Interviewer: The target is the alpha-ribazole phosphatase CobZ from an unclassified Methanothrix, possibly just one domain of it, and the binder is a 64-residue minibinder.

Target sequence: MAKMDIIDVLKSMGITEDRIVSAALDLYFPHPGVETREKAEAKFRSEMDLALSDPNLALLIYAGVLLEAEGAKCSLPNLEQSDYENDLTCLIADEVLGLAIAKYVGGYKGLFEYVRYDKAKPGILSTLGPFMDDVIAGLIGGISANMYTRAVSD

Starting design: SIEELEERLGGYDEDTLEEAKDIIYEIFEAVENGDFTYQDIEDIEDKLENIMSEEDIIALLYLI

How does the binder sit?

Designer: Structures and outcomes here are all model predictions, so experiments might show something different. The binder has four helices. Its second lies against target Lys103 and Tyr108, and its third runs along target Leu111, Phe112 and Val115, forming salt bridges with Lys119. Its fourth stretches from target Lys109 and Phe112 to Phe29, His31 and Tyr148, while its first rests on the target loop around Pro32.

Interviewer: What happens in the first round, with E45Y + L48K?

Designer: Binder Glu45 lies on target Phe112 and Val115, and binder Leu48 also touches Phe112. The modelled interface deteriorates sharply. Tyr45 adds contact with target Arg116, but Lys48 finds no steady partner, and several contacts elsewhere disappear. A charged lysine may be a poor neighbour for the phenyl ring, though the tyrosine's bulk could also be responsible. The starting design stays.

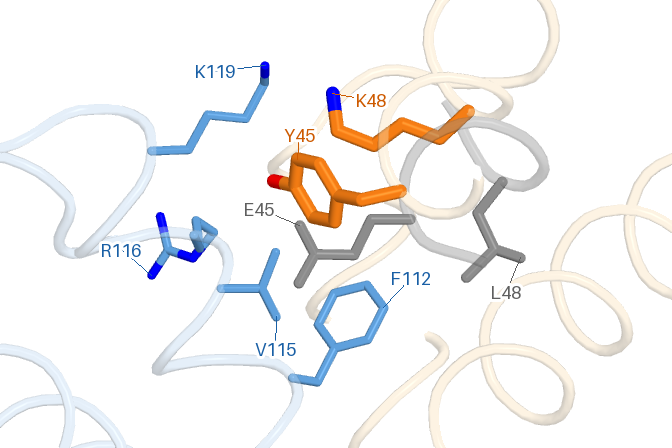
E45Y + L48K near target Phe112, Val115 and Arg116, with old side chains in gray, new ones in orange and target residues in blue. In every panel, a dashed line is a polar contact in that particular model; the description keeps to bonds found in a majority of the models.

Interviewer: And I41L + E55A + L61P + Y62L?

Designer: Binder Ile41 touches target Leu111 and Val115, and Glu55 touches target Phe29. Binder Leu61 meets target Lys109 and Phe112, while Tyr62 sits among target His31, Lys109, Ala145, Tyr148 and Thr149, hydrogen-bonding to Glu113. Predicted affinity falls steeply, and no reliable binding position emerges. Proline probably disrupts the fourth helix, and leucine cannot make the tyrosine's hydrogen bond. The set is dropped.

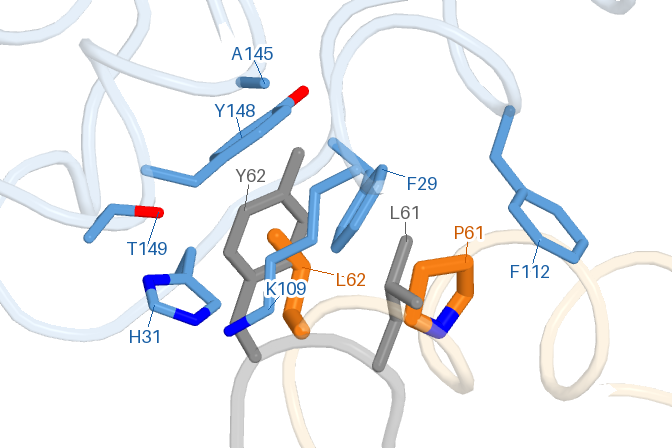
Y62L and L61P beside target His31, Lys109, Phe112 and Tyr148.

Interviewer: What does I58H do?

Designer: Binder Ile58 rests against target Phe29, Arg116 and Tyr148. The mutation is predicted to stabilize the complex. His58 keeps the aromatic neighbours and gains a hydrogen bond to target His31, although binder Arg8 loses its bond to the target backbone. Histidine offers a flat ring with polar nitrogens, which seems to suit this partly aromatic, partly polar spot. This becomes the best design so far.

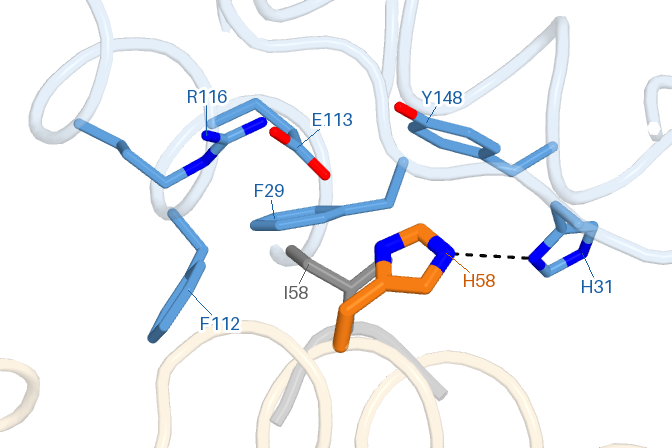
I58H among target Phe29, His31, Arg116 and Tyr148.

Interviewer: On that background, what about S1G + E54P?

Designer: Binder Ser1 only grazes target Pro32, and Glu54 now just brushes target Phe29. The modelled interface improves. Gly1 remains marginal, while Pro54 settles against Phe29. Proline stacks well on aromatic rings and is often comfortable at the start of a helix, so it is the likelier contributor, though neither mutation appears alone. Both carry forward.

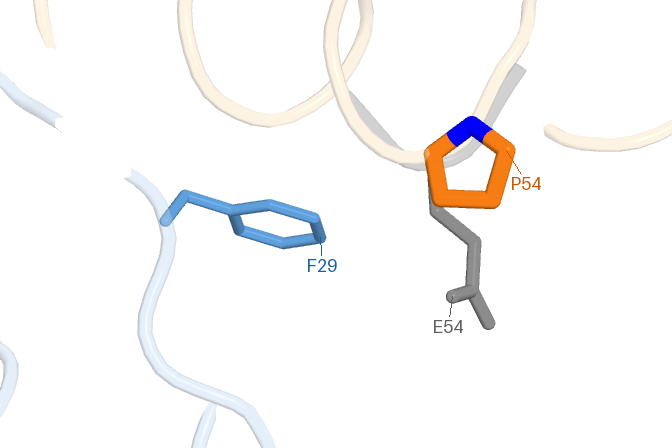
E54P next to target Phe29.

Interviewer: How does V31A + E45Q fare?

Designer: Binder Val31 touches target Lys103, Tyr108 and Leu111, and Glu45 covers target Phe112 and Val115. Predicted affinity is essentially unchanged. Ala31 gives up its packing but makes a backbone hydrogen bond to Lys103, and Gln45 hydrogen-bonds to the backbone of Phe112. With packing also lost at binder positions 42 and 54, gains and losses may cancel. Neither mutation is adopted here.

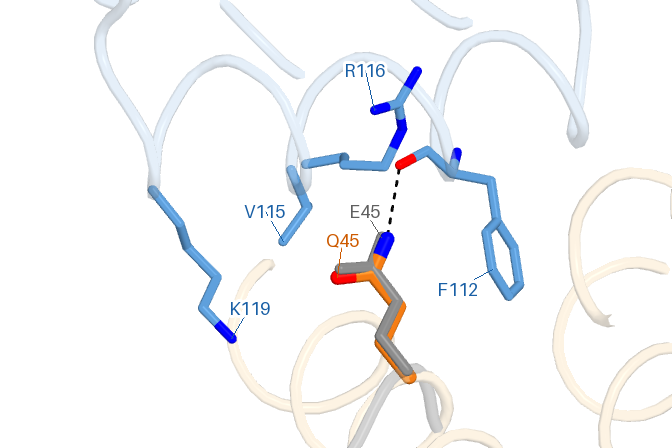
E45Q beside target Phe112 and Val115.

Interviewer: Next is E42W + Y62D. What do the old residues contribute?

Designer: Binder Glu42 touches target Val115 and pairs with Lys119, while binder Tyr62 lies between target His31 and Tyr148, bonded to Glu113. The pair is predicted to diminish binding severely. Trp42 keeps its neighbours but trades the salt bridge for a backbone hydrogen bond. Asp62 bonds to His31 and pairs with target Lys109, yet loses the ring's broad packing and puts negative charge near Glu113. The new polar contacts apparently cannot compensate, and the pair is discarded.

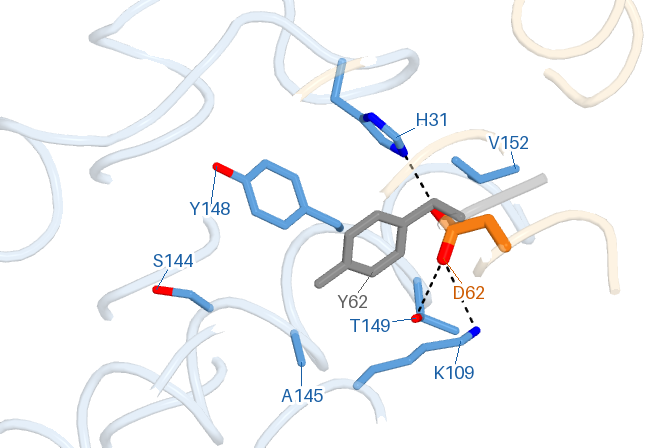
Y62D with target His31, Lys109, Ala145 and Tyr148.

Interviewer: What comes of I2M + H58L?

Designer: Binder Ile2 skims target Val152, and His58 sits among target Phe29, His31 and Tyr148. Predicted affinity falls. Met2 packs against Val152, but Leu58 retains only Phe29. Losing the histidine's hydrogen bond and its Tyr148 contact plausibly outweighs the gain at the chain's tip. The best design so far stands.

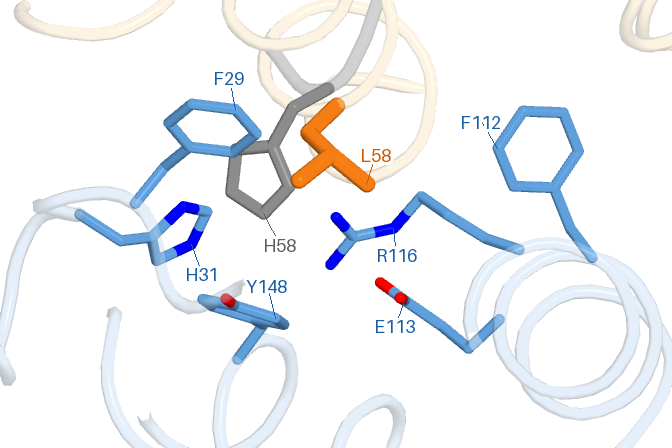
H58L near target Phe29, His31 and Tyr148.

Interviewer: And T37N + I41L + E55D + L61N?

Designer: Binder Thr37 hardly reaches target Leu99, Ile41 touches target Leu111 and Val115, and Glu55 touches target Phe29. Binder Leu61 lies against target Lys109 and Phe112. This combination is predicted to destabilize the complex. The first three replacements keep their partners, whereas Asn61 swaps its contacts for a hydrogen bond to target Tyr108. That suggests position 61 needs nonpolar surface against Phe112. None is kept.

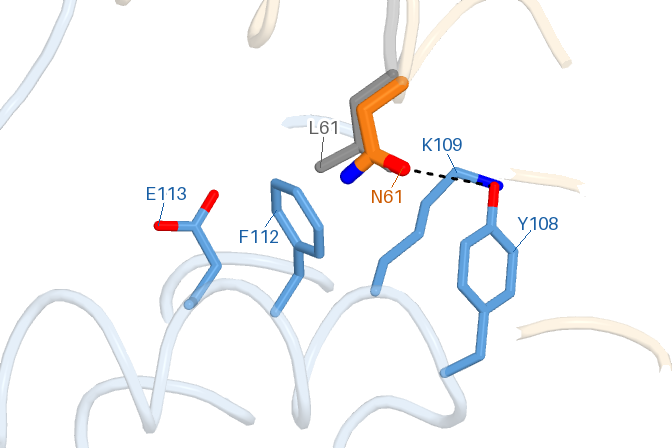
L61N beside target Tyr108, Lys109 and Phe112.

Interviewer: In the first helix, what does E4T + L5F do?

Designer: Binder Glu4 touches target Pro32, near the like charge of target Glu35, and binder Leu5 touches target His31 and Pro32. The modelled interface holds about level. Thr4 removes the charge but loses the contact, while Phe5 keeps leucine's partners. This edge seems to accept a larger hydrophobic residue without rewarding it, and the design stays as it is.

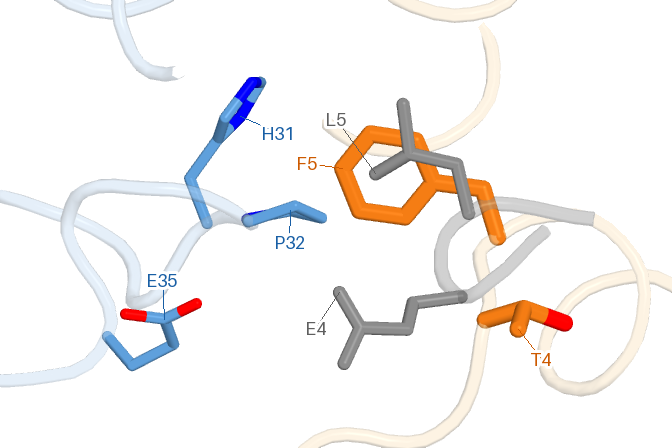
L5F and E4T by target His31, Pro32 and Glu35.

Interviewer: What about F28A + V31A + F36Y + I64Q?

Designer: Binder Phe28 touches target Tyr108, and Val31 touches target Lys103, Tyr108 and Leu111. Binder Phe36 lies on target Leu99, Lys103 and Leu111, while Ile64 grazes target Tyr108 and Lys109. Together the mutations are predicted to boost binding. Both alanines still reach Tyr108, and Ala31 makes a backbone hydrogen bond to Lys103. Tyr36 keeps the same partners, and Gln64 stays peripheral. Smaller side chains may let the second helix sit closer, but no single mutation can take the credit. All four enter the best design so far.

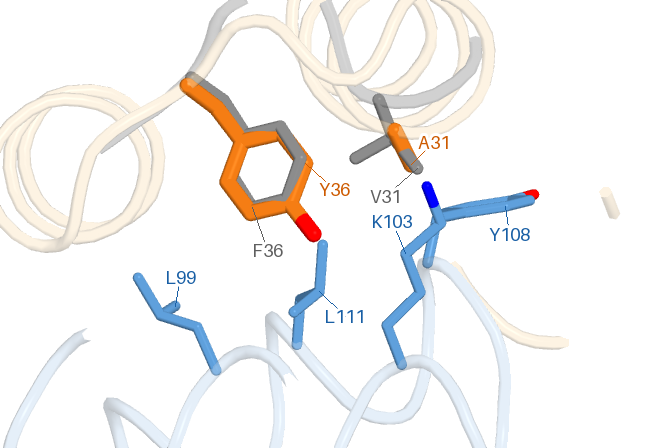
F36Y and V31A against target Leu99, Lys103, Tyr108 and Leu111.

Interviewer: From there, how does P54N + L61W turn out?

Designer: Binder Pro54 rests on target Phe29, and Leu61 on target Lys109 and Phe112. Predicted affinity falls a long way. Asn54 nearly loses Phe29, while Trp61 keeps its partners and adds target Tyr108. The contacts alone hardly explain so large a drop; tryptophan may crowd the site, or the helix may miss its proline. Both are rejected.

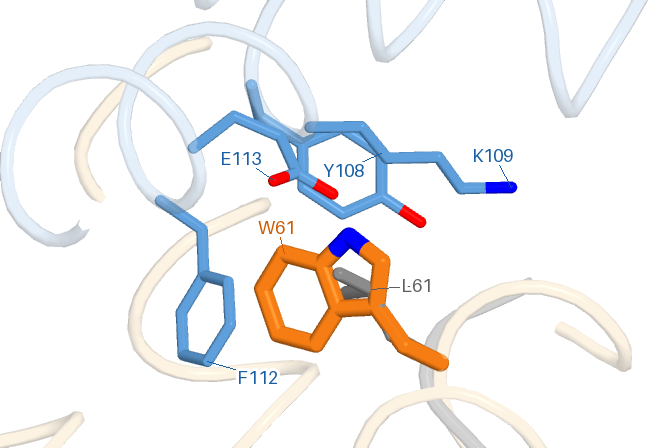
L61W with target Tyr108, Lys109 and Phe112.

Interviewer: Then take I27T + Y36D + E45R + P54V.

Designer: Binder Ile27 touches target Tyr108 and Phe112, and Tyr36 covers target Leu99, Lys103 and Leu111. Binder Glu45 lies on target Phe112 and Val115, and Pro54 on target Phe29. The modelled interface deteriorates. Thr27 and Val54 keep their partners, but Asp36 loses Leu99 while pairing with Lys103, and Arg45 brings positive charge beside target Arg116. Repulsion and reduced nonpolar cover could both matter. The set is left behind.

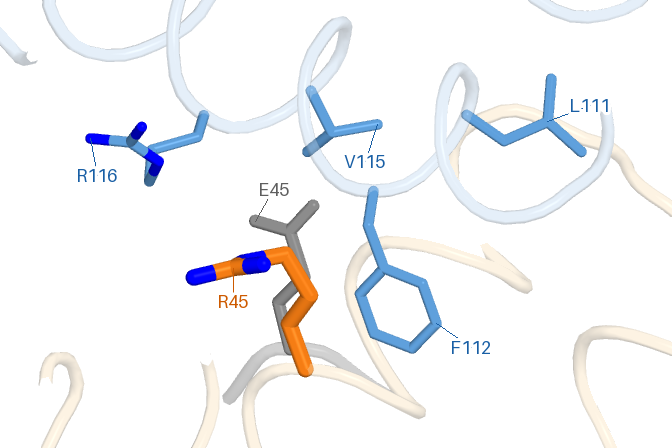
E45R near target Phe112, Val115 and Arg116.

Interviewer: What is the effect of E4D + L5G?

Designer: Binder Glu4 and Leu5 both rest on target Pro32, with Leu5 also meeting target His31. The change is predicted to diminish binding. Neither new residue holds a steady contact, although binder Leu63 now touches that loop. Glycine has no side chain to pack and tends to loosen helices, which may explain the loss. The original pair remains.

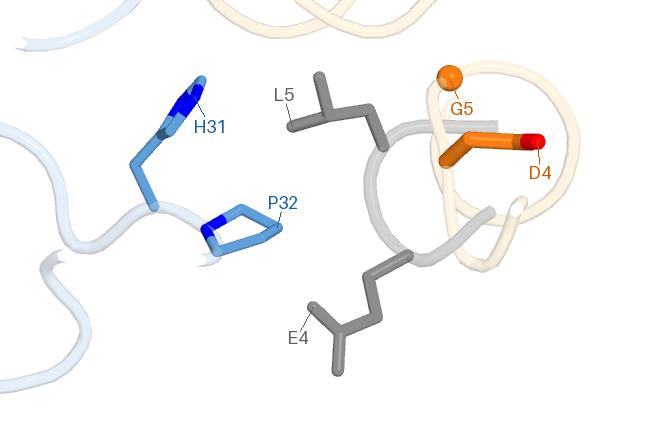
L5G and E4D opposite target His31 and Pro32.

Interviewer: And E4L + Y36L + E45M + H58I?

Designer: Binder Glu4 touches target Pro32, Tyr36 covers target Leu99, Lys103 and Leu111, and Glu45 covers target Phe112 and Val115. Binder His58 hydrogen-bonds to target His31. These mutations are predicted to destabilize the complex greatly. Met45 adds contact with target Arg116, but Leu4 and Leu36 scarcely reach the target, and Ile58 cannot make the hydrogen bond. Hydrophobic character seems of little use without the right shape, and none is retained.

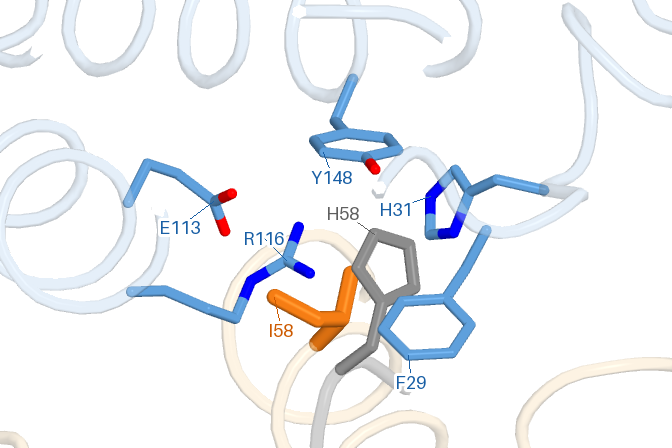
H58I among target Phe29, His31 and Tyr148.

Interviewer: What happens with L5R + E55Y + I57K + L61P?

Designer: Binder Leu5 touches target His31 and Pro32, and Glu55 touches target Phe29. Binder Ile57 and Leu61 both lie on target Phe112. The modelled interface deteriorates drastically, leaving no dependable placement for the binder. Both sets containing Pro61 end this way, which points to a disrupted helix, though the new charges may contribute. Nothing carries forward.

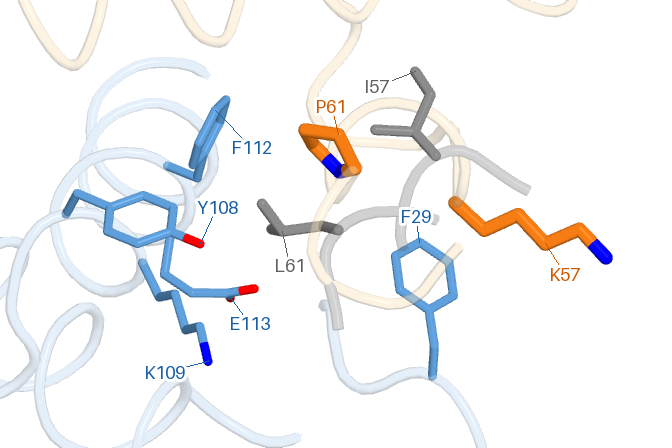
L61P and I57K near target Lys109 and Phe112.

Interviewer: How about Y38R + I57F + H58E + Y62M?

Designer: Binder Tyr38 lies among target Glu95, Tyr114 and Val115, hydrogen-bonding to Asp118. Binder Ile57 touches target Phe112, while His58 and Tyr62 bond to target His31 and Glu113, respectively. Predicted affinity falls heavily, and the binder docks differently. Arg38 now pairs with target Glu113 and Glu58 with target Lys103; Phe57 meets target Leu111 and Phe112, and Met62 moves to target Val96 and Leu99. The replaced rings probably help fix the orientation. The set is dropped.

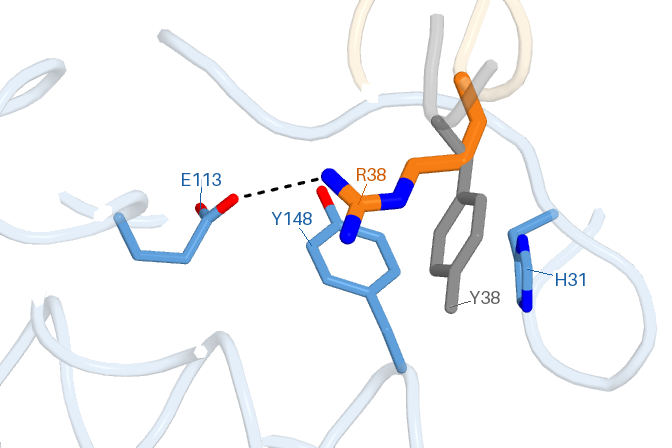
Y38R by target His31, Glu113 and Tyr148, with the old binder laid onto the new pose.

Interviewer: In the third helix, what does Y38V + E42V + E45Q + L48A do?

Designer: Binder Tyr38 bonds to target Asp118, Glu42 pairs with target Lys119, Glu45 covers target Phe112 and Val115, and Leu48 now only brushes Phe112. The combination is predicted to diminish binding. The valines keep some packing but lose the hydrogen bond and salt bridge. Gln45 bonds to the backbone of Phe112 while losing Val115, and Ala48 has no lasting contact. The helix likely needs its reach and polar partners, so the original residues stay.

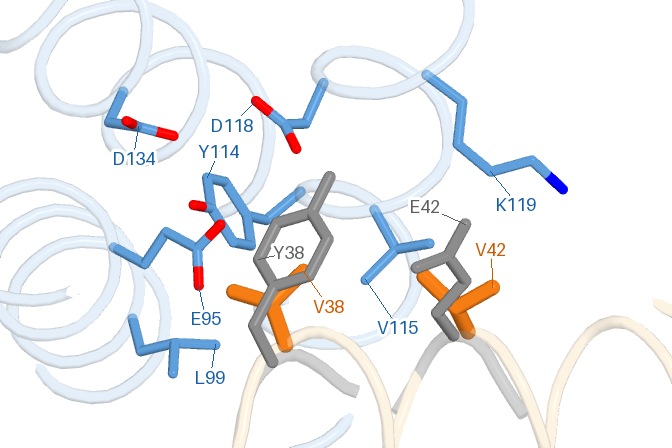
Y38V and E42V near target Tyr114, Val115, Asp118 and Lys119.

Interviewer: And E45Q + H58V?

Designer: Binder Glu45 touches target Phe112 and Val115, while His58 touches target Phe29 and Tyr148 and bonds to His31. The modelled interface deteriorates. Gln45 again bonds to the target backbone, and Val58 keeps the aromatic contacts without the hydrogen bond. Since Gln45 appears earlier in a neutral pair, valine is the likelier cause. Neither is kept.

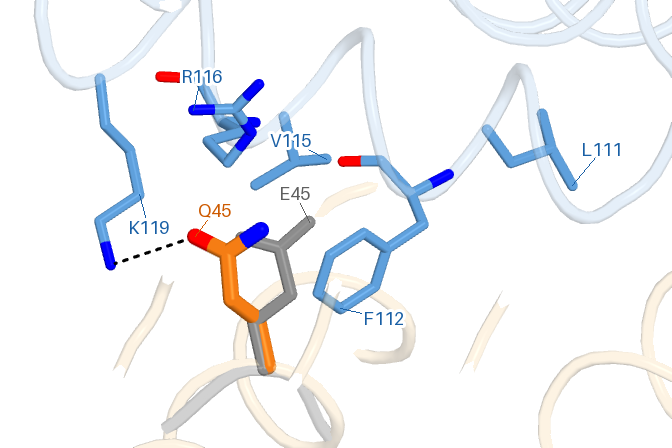
E45Q with target Phe112, Val115 and Arg116.

Interviewer: What does H58L do by itself?

Designer: It replaces the binder histidine that links target Phe29, His31 and Tyr148. Predicted affinity falls. Leu58 touches only Phe29, and binder Glu42 loses its salt bridge, despite new contacts from binder Glu45 and Leu48. This isolated mutation supports the inference that the site prefers a hydrogen-bonding ring to an aliphatic side chain. His58 stays.

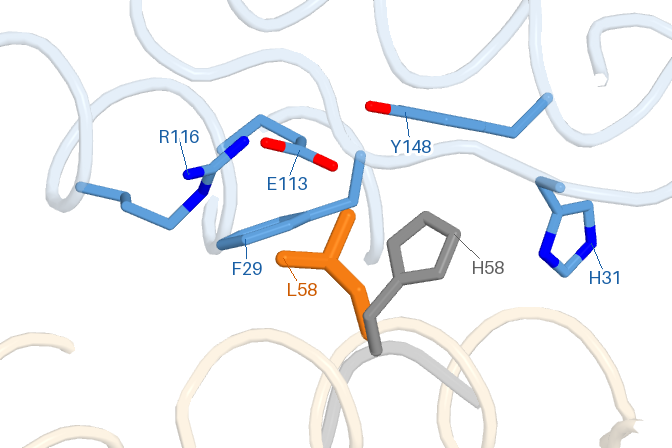
H58L beside target Phe29, His31 and Tyr148.

Interviewer: Which design is best overall?

Designer: The one carrying S1G + F28A + V31A + F36Y + E54P + I58H + I64Q. Its modelled interface is confidently placed and greatly improved over the start.

Final design: GIEELEERLGGYDEDTLEEAKDIIYEIAEAAENGDYTYQDIEDIEDKLENIMSPEDIHALLYLQ

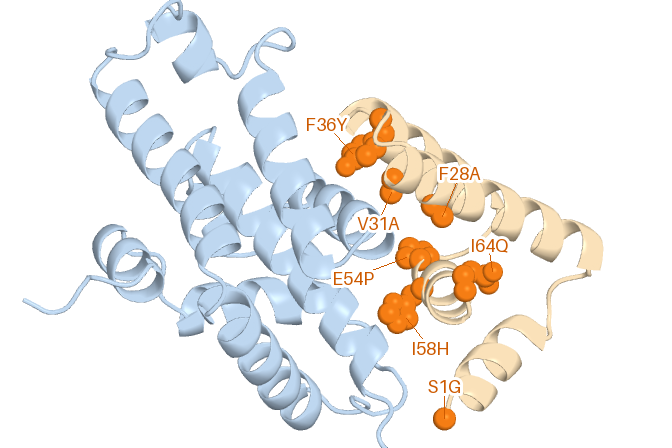
The final complex, with the target in pale blue, the binder in pale orange and side chains that differ from the start as orange spheres.

Interviewer: So what does this target want from a binder?

Designer: The predictions favor nonpolar cover over target Leu111, Phe112 and Val115, supplied by binder Ile27, Ile41, Ile57 and Leu61, with rings and polar partners around it. The clearest preference is histidine at binder position 58, touching target Phe29 and Tyr148 and bonding to His31.

The other preferences come from combined mutations and are less certain. They favor binder Tyr38 bonding to target Asp118, Tyr62 bonding to target Glu113, and Glu42 facing target Lys119. Pro54 suits target Phe29, an aromatic residue at 36 suits the patch around target Leu99, alanines suffice at 28 and 31, and position 5 takes leucine or phenylalanine.

They disfavor aliphatic residues at binder position 58, proline, asparagine or tryptophan at 61, positive charge beside target Arg116, and giving up a well-packed ring just to gain a salt bridge.